Target, the copper chaperone CopZ from Desulfuribacillus: MDTNTIKVEGMSCGHCKMSIESALTSLEGVNSAVVNLSNKTVEITFNKNVVNLDKIKEVVEDQGFDVYL

Starting antibody Fv: VH: EVQLLESGGGVVQPGGSLRLSCAASGFTFRFSEMNWVRQAPGRGLEWVSAIYNGGRNIYYADSVKGRFTISRDNSKNTLYLQMNSLRAEDTAVYYCAKYGVTQLEDGTYVYEDYWGQGTLVTVSS VL: DIVMTQSPLSLPVTPGEPASISCRSSQSLVDNNGDTFLDWYLQKPGQSPQLLIYLVSNRASGVPDRFSGSGSGTDFTLKISRVEAEDVGVYYCMQDLQMPLTFGQGTRLEIK

In silico complex, binder last:
């Protein structure tokens, strides 16, 4: 399991946070996803043999947010 | 100063249509989820719809699904609500609102909510 | 949907006396980090709503310290230590944890 923190712009409130966390934890290979609204980051624990950061970025962007790796 | 300014309200017959606009300024609009909230005369607040900053995630209250369409134009800092098949129970003041963490024009982040003055929609025979 | 229930719905108060408004949610407003997404708004007569308290207990900018919020999980309280004439209006709680966003019914505070 790898843990990475990515920067995500546009996360402003609780429902945005829950939307991102739900979308990421529904993705195969993602163990956990934790949004920090104050830091505008997402900390993701994932199996690098199943999913990569590019796919994770794509999932967050599909929720309508800007990801900066 | 942050401003939200709604327009497009008016009187319409049942089954009619209106398009509401909300002009935004003073904050980074493209980083902000935007909301419509309505208030029937003498009644409480009811959330209507939300659209996330990229425009891909869109949510509606059950009472308006299939009749209302929220959209945004980030190049114009403008939020829209297309209201079709209007009913008497849609009569309300419609507010444009932004909740939670907001990036101001100077780049600072604040936990502030912003509301426009509202625009009145009256659905009456 | 998370149902937000306020009590009382009407609150007549003599100026200078304390006031207390209760808000209950049908399910927990706590996220997986322990943050609680409960806000309070005041709508003064003829005005748009304005934020008073965010994340249970934090006063918004410019809100006097006679306003305080407390609570946890599903049970929340807004207190005004000494009501002033300018505090008249309708108070709403709102949950911002999940869609659809939902408000309490409102508590009308009036001077008697």
């Amino acid at each position: 399991m790898d843990t990475n923190t990515i920067k995500v712009e546009g996360m402003s409130c609780g429902h945005c946070k829950m939307s991102i966390e739900s979308a990421l934890t529904s993705l195969e290979g993602v163990n956990s996803a934790v949004v920090n609204l104050s830091n505008k980051t997402v900390e993701i624990t994932f199996n690098k043999n199943v999913v990569n950061l590019d796919k994770i970025k794509e999932v967050v962007e599909d929720q309508g947010f800007d990801v900066y790796l | 100063e942050v401003q939200l300014l709604e327009s497009g309200g008016g009187v319409v017959q049942p089954g009619g249509s209106l398009r509401l606009s909300c002009a935004a300024s003073g904050f980074t609009f493209r980083f902000s989820e935007m909301n419509w909230v309505r208030q029937a005369p003498g009644r409480g607040l009811e959330w209507v719809s939300a659209i996330y900053n990229g425009g891909r995630n869109i949510y509606y209250a059950d009472s308006v699904k299939g009749r209302f369409t929220i959209s945004r134009d980030n190049s114009k800092n403008t939020l829209y609500l297309q209201m079709n098949s209007l009913r008497a129970e849609d009569t309300a003041v419609y507010y444009c609102a932004k909740y939670g963490v907001t990036q101001l024009e100077d780049g600072t982040y604040v936990y502030e909510d912003y509301w426009g003055q509202g625009t009145l929609v009256t659905v009456s025979s | 949907d998370i149902v937000m229930t306020q009590s009382p719905l009407s609150l007549p108060v003599t100026p200078g006396e304390p006031a207390s408004i209760s808000c209950r949610s049908s399910q927990s407003l706590v996220d997986n980090n322990g943050d609680t997404f409960l806000d309070w708004y005041l709508q003064k007569p003829g005005q748009s709503p304005q934020l008073l308290i965010y994340l249970v207990s934090n006063r918004a900018s410019g809100v006097p310290d006679r306003f305080s919020g407390s609570g946890s999980g599903t049970d929340f309280t807004l207190k005004i230590s000494r009501v002033e004439a300018e505090d008249v209006g309708v108070y709403y709680c709102m949950q911002d944890l999940q869609m659809p966003l939902t408000f309490g019914q409102g508590t009308r505070l009036e001077i008697k």

The site centres on the S12–M18 stretch of CopZ, where a loop enters a helix. It is flanked by E61–D66 and by L37–K40. Antibody residues carry H: or L: for the heavy or light chain and are numbered sequentially along each chain; target residues have no prefix. All structures and binding outcomes here are computed, and none is measured. Each mutant is built on and compared with the running best, initially the starting Fv.

## Mutant 1: L:F37N

L:F37N is expected to reduce affinity and is dropped. The phenylalanine lies against G14 and L37, a nonpolar patch that a small amide probably covers poorly. The mutant cannot be placed reliably on the target, so its contacts are unknown.

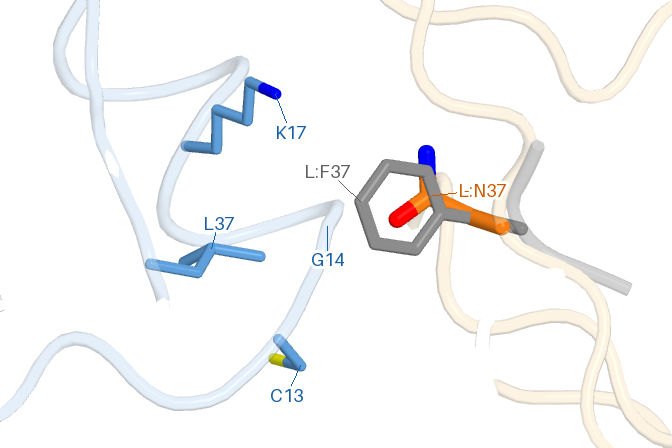
L:F37N near C13, G14, K17 and L37, with the old side chain gray, the new one orange and target residues blue. Throughout, dashed lines are the polar contacts of just the one model drawn; the text follows the consensus of the predictions, so the two can differ.

## Mutant 2: H:F31M/H:Q103M

With H:F31M/H:Q103M, predicted binding is essentially unchanged, and the running best stands. H:F31 rests on E9, while H:Q103 has no consistent partner. The mutant's binding geometry is uncertain, leaving the role of either methionine open.

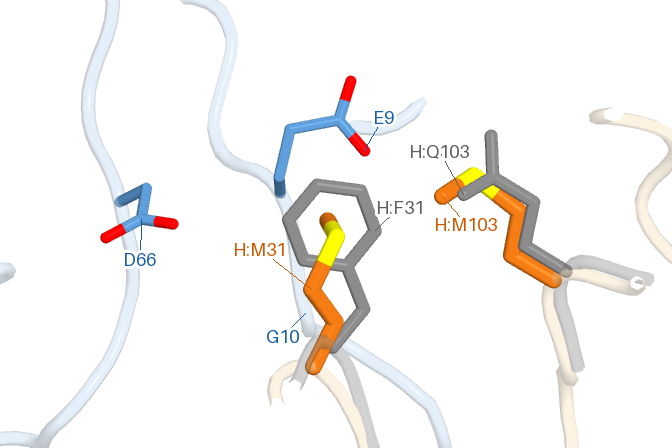
H:F31M/H:Q103M with E9, G10 and D66.

## Mutant 3: H:R56Y/L:D31W

H:R56Y/L:D31W is expected to hurt and is not kept. H:R56 forms a salt bridge with D62 and a hydrogen bond to the E61 backbone, while L:D31 pairs with K17. Lost charge pairing or added bulk could be responsible, but there is no dependable model to distinguish them.

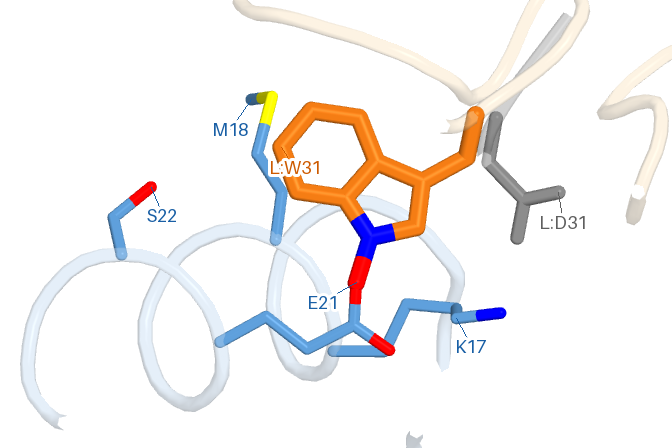
L:D31W with K17, M18, E21 and S22.

## Mutant 4: H:Y111W/L:M99Q

The modelled interface improves with H:Y111W/L:M99Q, which becomes the running best. The larger H:W111 reaches L37, whereas the tyrosine has no stable contact. L:Q99 lies against H15 as the methionine does, and its amide adds a hydrogen bond. Either replacement could supply the gain.

Elsewhere, hydrogen bonds form from H:N53 to D66, H:N57 to the G64 backbone and H:K98 to S12. H:Y52 loses S19 and its bond to the H15 backbone, and H:N53 loses its bond to G64.

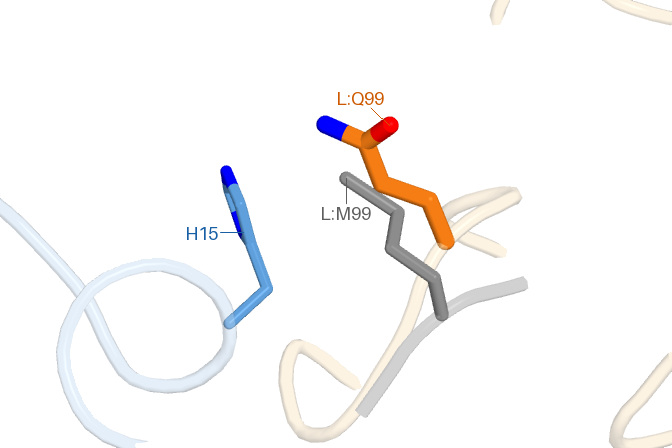
L:M99Q beside H15.

## Mutant 5: H:Y52F/H:N57Y

Predicted binding is reduced by H:Y52F/H:N57Y, so both are discarded. The pair removes the H:Y52 hydroxyl and the H:N57 amide, from residues that hydrogen-bond to H15 and the G64 backbone, respectively. Either change may matter, though the mutant's own contacts are unresolved.

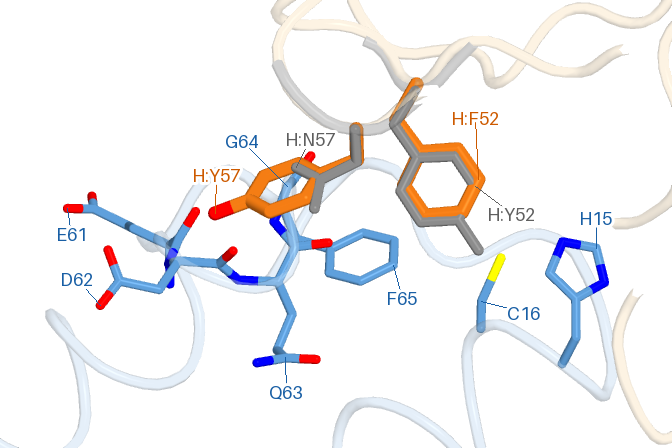
H:Y52F/H:N57Y laid onto the earlier design's pose, with H15, C16 and E61–F65.

## Mutant 6: H:Q103M/L:L97I

H:Q103M/L:L97I is expected to help and is carried forward. H:M103 only grazes E9, like the glutamine, and L:I97 keeps the leucine's contact with M18. H:N57 loses its bond to G64. Isoleucine's branching may fit M18 better, but the contacts do not explain the gain.

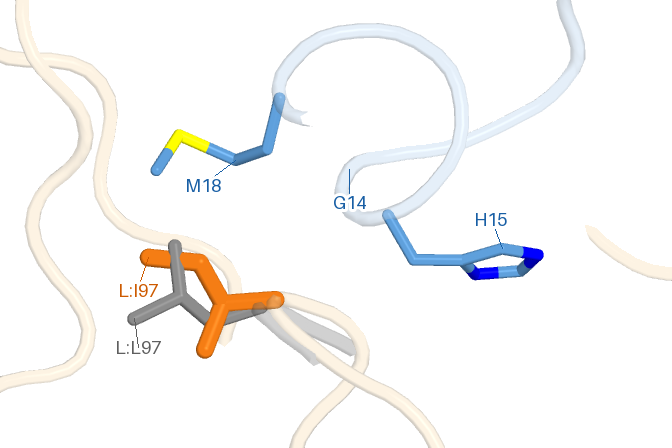
L:L97I with G14, H15 and M18.

## Mutant 7: H:G100S/L:D96N

H:G100S/L:D96N is expected to reduce affinity sharply and is rejected. L:D96 sits against C13 and hydrogen-bonds to G14 and H15, while H:G100 skims S12. No reliable complex emerges. A carboxylate may suit the exposed backbone NH groups at the start of this helix better than an amide, though serine could also disturb CDR-H3.

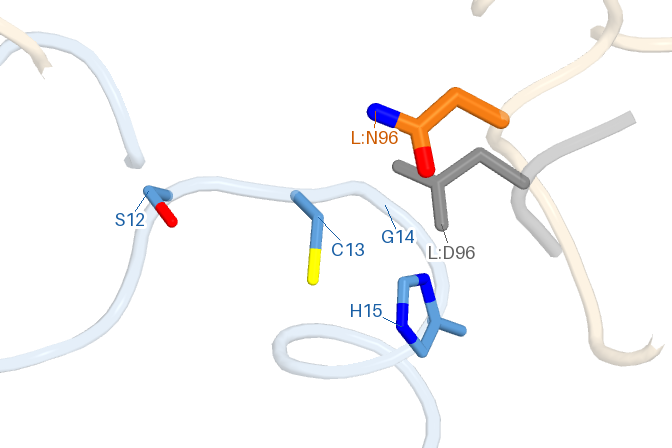
L:D96N with S12, C13, G14 and H15.

## Mutant 8: H:Y52P/H:Y99F/H:T102E

Predicted binding is improved by H:Y52P/H:Y99F/H:T102E, the new running best. Proline gives up the tyrosine's bond to H15 but still covers G64 and F65, suggesting that a compact nonpolar ring suffices. H:F99 turns a glancing contact with S12 into a hydrogen bond through its own backbone. Neither H:T102 nor H:E102 consistently meets the target.

H:G54 gains a backbone bond with G64 and H:N57 engages Q63, while bonds from H:N53 to E9 and from H:K98 and H:V101 to S12 disappear. Better seating of CDR-H2 is plausible, but no single replacement can be credited.

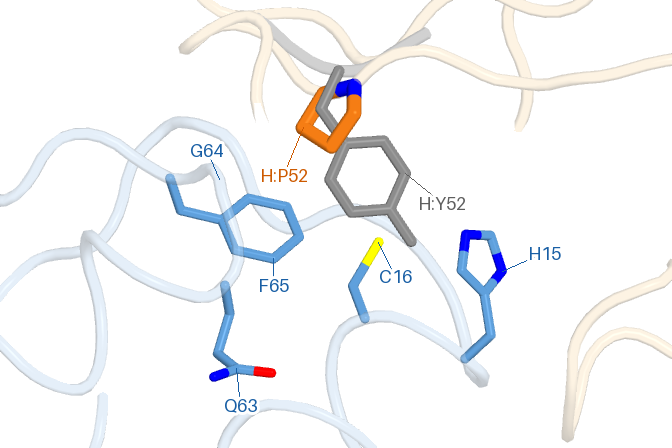
H:Y52P with H15, C16, Q63, G64 and F65.

## Mutant 9: H:E33A/L:D35N/L:Q99V

The modelled interface deteriorates badly with H:E33A/L:D35N/L:Q99V, and none is retained. H:E33 and L:Q99 both hydrogen-bond to H15. Alanine merely brushes G10, S12 and C16, and valine touches H15 without bonding. Neither L:D35 nor L:N35 has a lasting contact. Depriving H15 of polar partners is the likely cost, despite new bonds from H:Y59 to S19 and L:N33 to the V35 backbone.

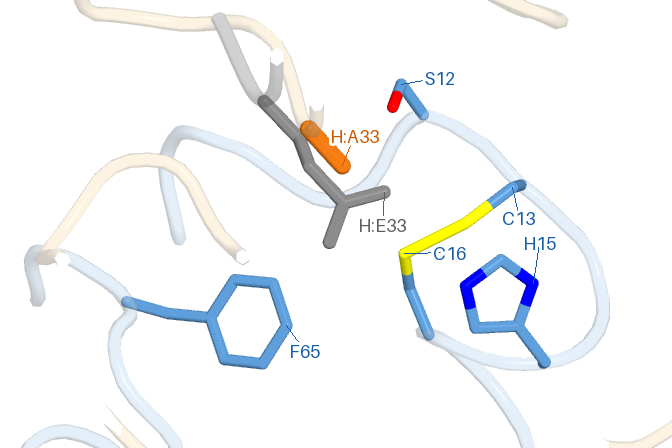
H:E33A with S12, C13, H15, C16 and F65.

## Mutant 10: H:N57H

H:N57H alone is expected to hurt greatly and is dropped. Asparagine rests on Q63 and bonds to its backbone. Histidine touches both D62 and Q63 but bonds to the D62 backbone instead. The smaller amide seems to fit this helix end better than a ring.

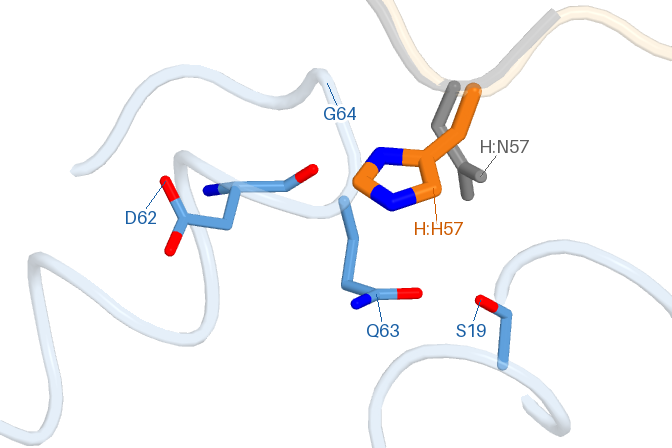
H:N57H with S19, D62, Q63 and G64.

## Mutant 11: H:N53W

With H:N53W, predicted binding is much reduced, so asparagine stays. It makes only light contact with G10, G64, F65 and D66, whereas tryptophan presses on F65 and D66. H:N57 gains a bond to the D62 backbone, but H:V101 loses its bond to K40. The bulky ring may shift how the antibody sits.

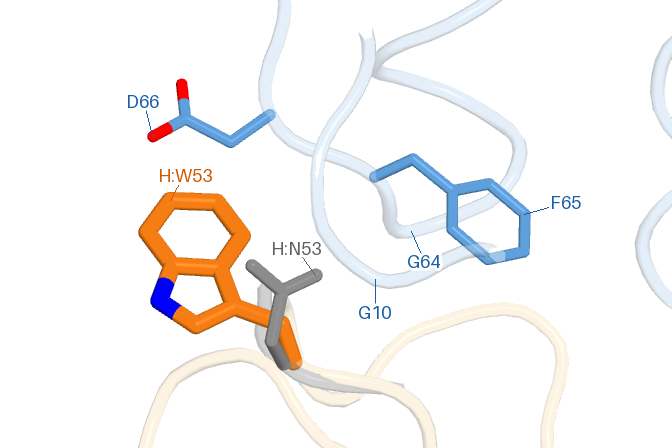
H:N53W with G10, G64, F65 and D66.

## Mutant 12: H:N53M/H:N57T

A large loss of affinity is expected from H:N53M/H:N57T, which is set aside. Methionine lies against E9, G10 and D66, an acidic setting that probably suits it poorly. Threonine loses the Q63 backbone bond and scarcely reaches D62 or Q63. A salt bridge appears between H:R30 and D66, but L:Q99 no longer bonds to H15.

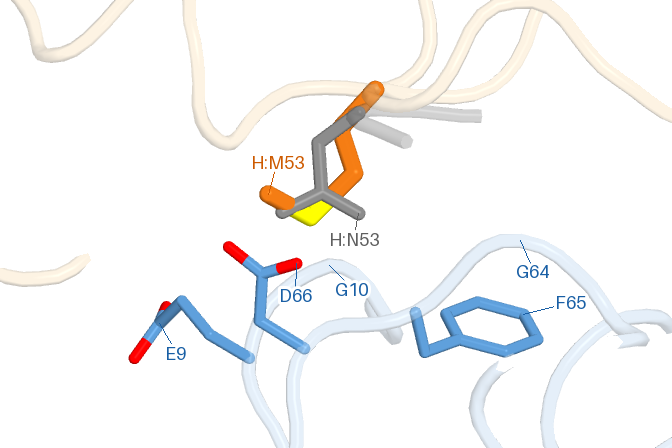
H:N53M with E9, G10, G64, F65 and D66.

## Mutant 13: H:G55L/L:F37L

H:G55L/L:F37L makes the modelled interface deteriorate markedly and is not adopted. H:L55 loses the glycine's faint contact with G64. L:L37 keeps G14 but no longer reaches the target's L37, and L:D96 comes away from C13. New contacts with D62, E21 and K17 do not compensate. Leucine may be too small to replace the aromatic ring, or CDR-H2 may need its glycine.

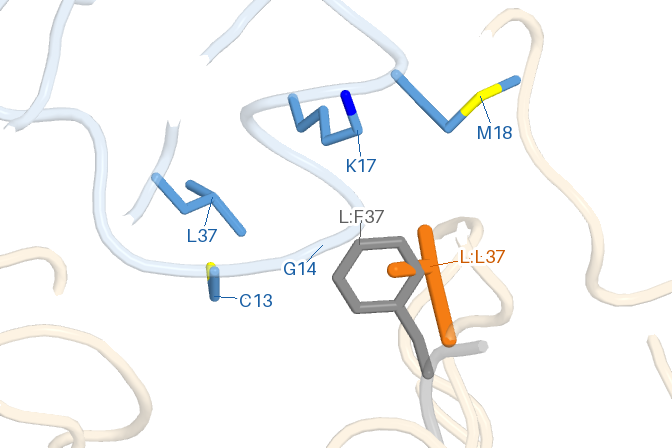
L:F37L with C13, G14, K17, M18 and L37.

## Mutant 14: H:N57Y/H:F99L/H:Y109R

Predicted binding is severely reduced by H:N57Y/H:F99L/H:Y109R, leaving the running best in place. H:N57 bonds to Q63 and H:F99 to S12, while H:Y109 bonds to K7 and lies along S38–K40. Arginine near two lysines looks unfavorable, but without a trustworthy structure the cause remains open.

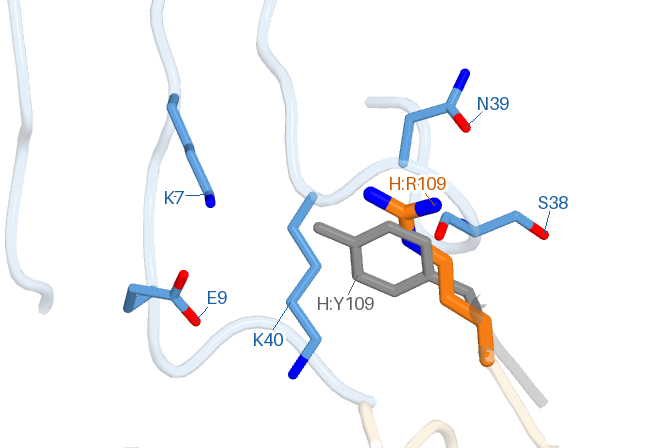
H:Y109R with K7, E9, S38, N39 and K40.

## Mutant 15: H:R56S/H:Y109R

H:R56S/H:Y109R is expected to hurt substantially and is discarded. H:R56 bonds to the E61 backbone and now pairs with D66; serine loses both and just grazes G64. H:R109 still covers S38–K40 and bonds to the S38 and N39 backbones, but brings positive charge close to K7 and K40. Repulsion and the lost salt bridge may both contribute, despite a new backbone bond between H:F31 and G10.

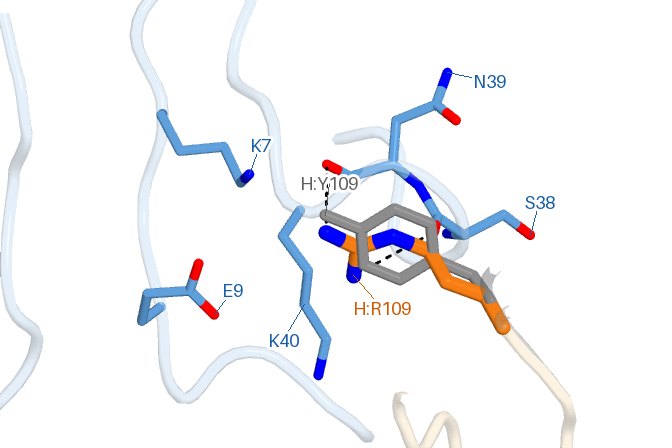
H:Y109R beside K7, E9 and S38–K40.

## Mutant 16: L:D31G

L:D31G is expected to enhance affinity and joins the running best. Aspartate contacts M18 and forms a salt bridge with K17, whereas glycine only brushes M18. The neighbouring L:N32, however, now settles against M18. Glycine may let CDR-L1 adopt a fit worth more than the salt bridge.

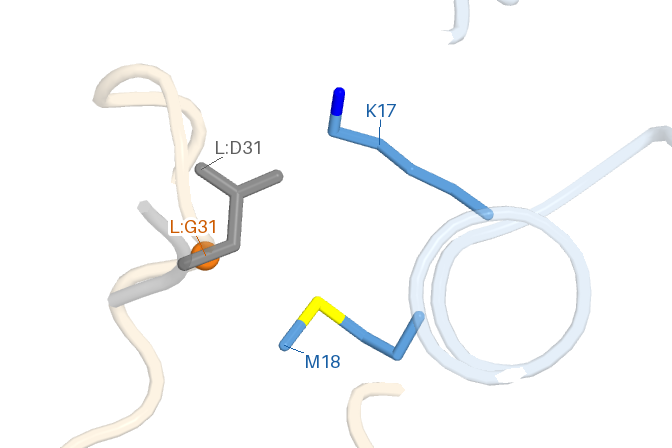
L:D31G with K17 and M18.

## Mutant 17: L:N32S/L:D96Y/L:I97L

With L:N32S/L:D96Y/L:I97L, predicted binding is greatly reduced, and all three are rejected. L:N32 bonds to E21 and shares M18 with L:I97, while L:D96 holds C13 and H15. The mutant's placement is uncertain. A bulky tyrosine in place of the aspartate is a plausible cause, though it is not tested alone.

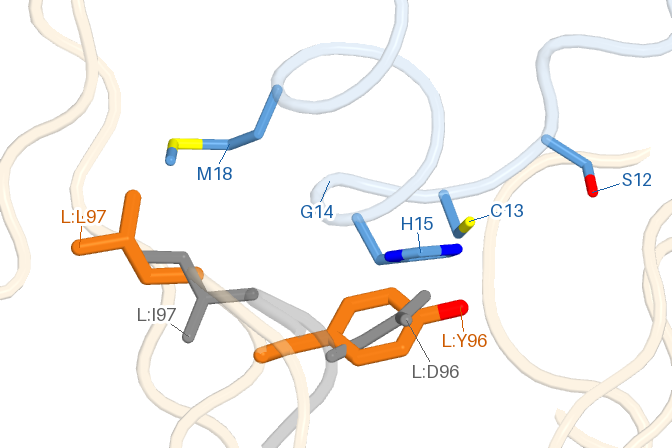
L:D96Y/L:I97L with S12–H15 and M18.

## Mutant 18: L:G31P

The modelled interface deteriorates with L:G31P, so glycine remains. Proline itself rests on M18, and L:D96 gains a bond to the G14 backbone, but L:N32 loses both M18 and E21, and H:W111 leaves C13. Proline's restricted backbone probably prevents the loop shape that glycine allows.

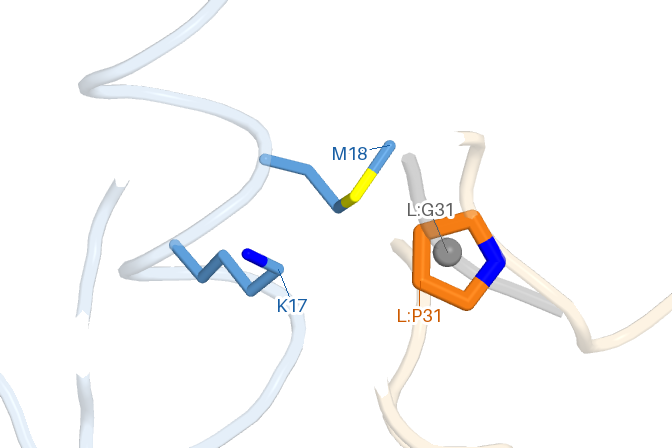
L:G31P with K17 and M18.

## The resulting design

The overall best is mutant 16: VH: EVQLLESGGGVVQPGGSLRLSCAASGFTFRFSEMNWVRQAPGRGLEWVSAIPNGGRNIYYADSVKGRFTISRDNSKNTLYLQMNSLRAEDTAVYYCAKFGVEMLEDGTYVWEDYWGQGTLVTVSS VL: DIVMTQSPLSLPVTPGEPASISCRSSQSLVGNNGDTFLDWYLQKPGQSPQLLIYLVSNRASGVPDRFSGSGSGTDFTLKISRVEAEDVGVYYCMQDIQQPLTFGQGTRLEIK

It carries H:Y52P/H:Y99F/H:T102E/H:Q103M/H:Y111W and L:D31G/L:L97I/L:M99Q. Its predicted binding is greatly improved over the start, and its interface is modelled with confidence.

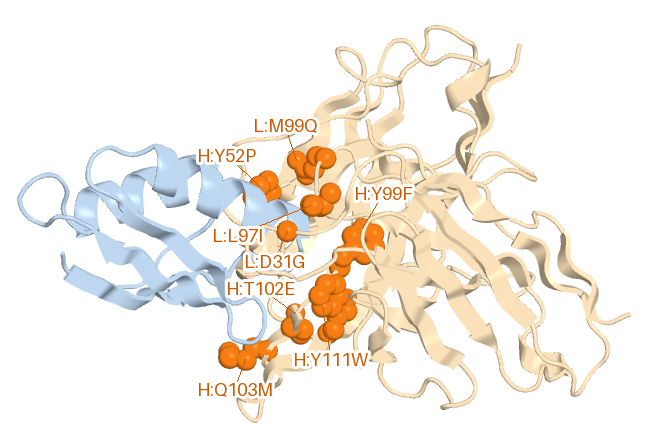
The whole final complex, with the target pale blue, the binder pale orange and side chains that differ from the start as orange spheres.

## What CopZ wants from a binder

The predictions favor acidic and amide partners around H15, supplied by H:E33, L:D96 and L:Q99, with L:L101 alongside. Around these they favor nonpolar cover: H:W111 on C13, L:I97 on M18, and an aromatic L:F37 across G14, K17 and L37. A flexible L:G31 appears to let L:N32 engage M18 while bonding to E21.

On the E61–D66 flank, the preferred CDR-H2 has a compact H:P52, a backbone bond from H:G54, small amides at H:N53 and H:N57, and H:R56 reaching E61. In CDR-H3, the backbones of H:F99 and H:V101 hold S12, and a neutral aromatic H:Y109 lies by K7 and K40.

Single replacements argue against tryptophan at H:53, histidine at H:57, asparagine at L:37 and proline at L:31. Combined replacements suggest, less directly, avoiding the loss of H15's polar partners or a positive charge at H:109. Extra local contact is not enough: the models favor side chains that also leave neighbouring interactions in place.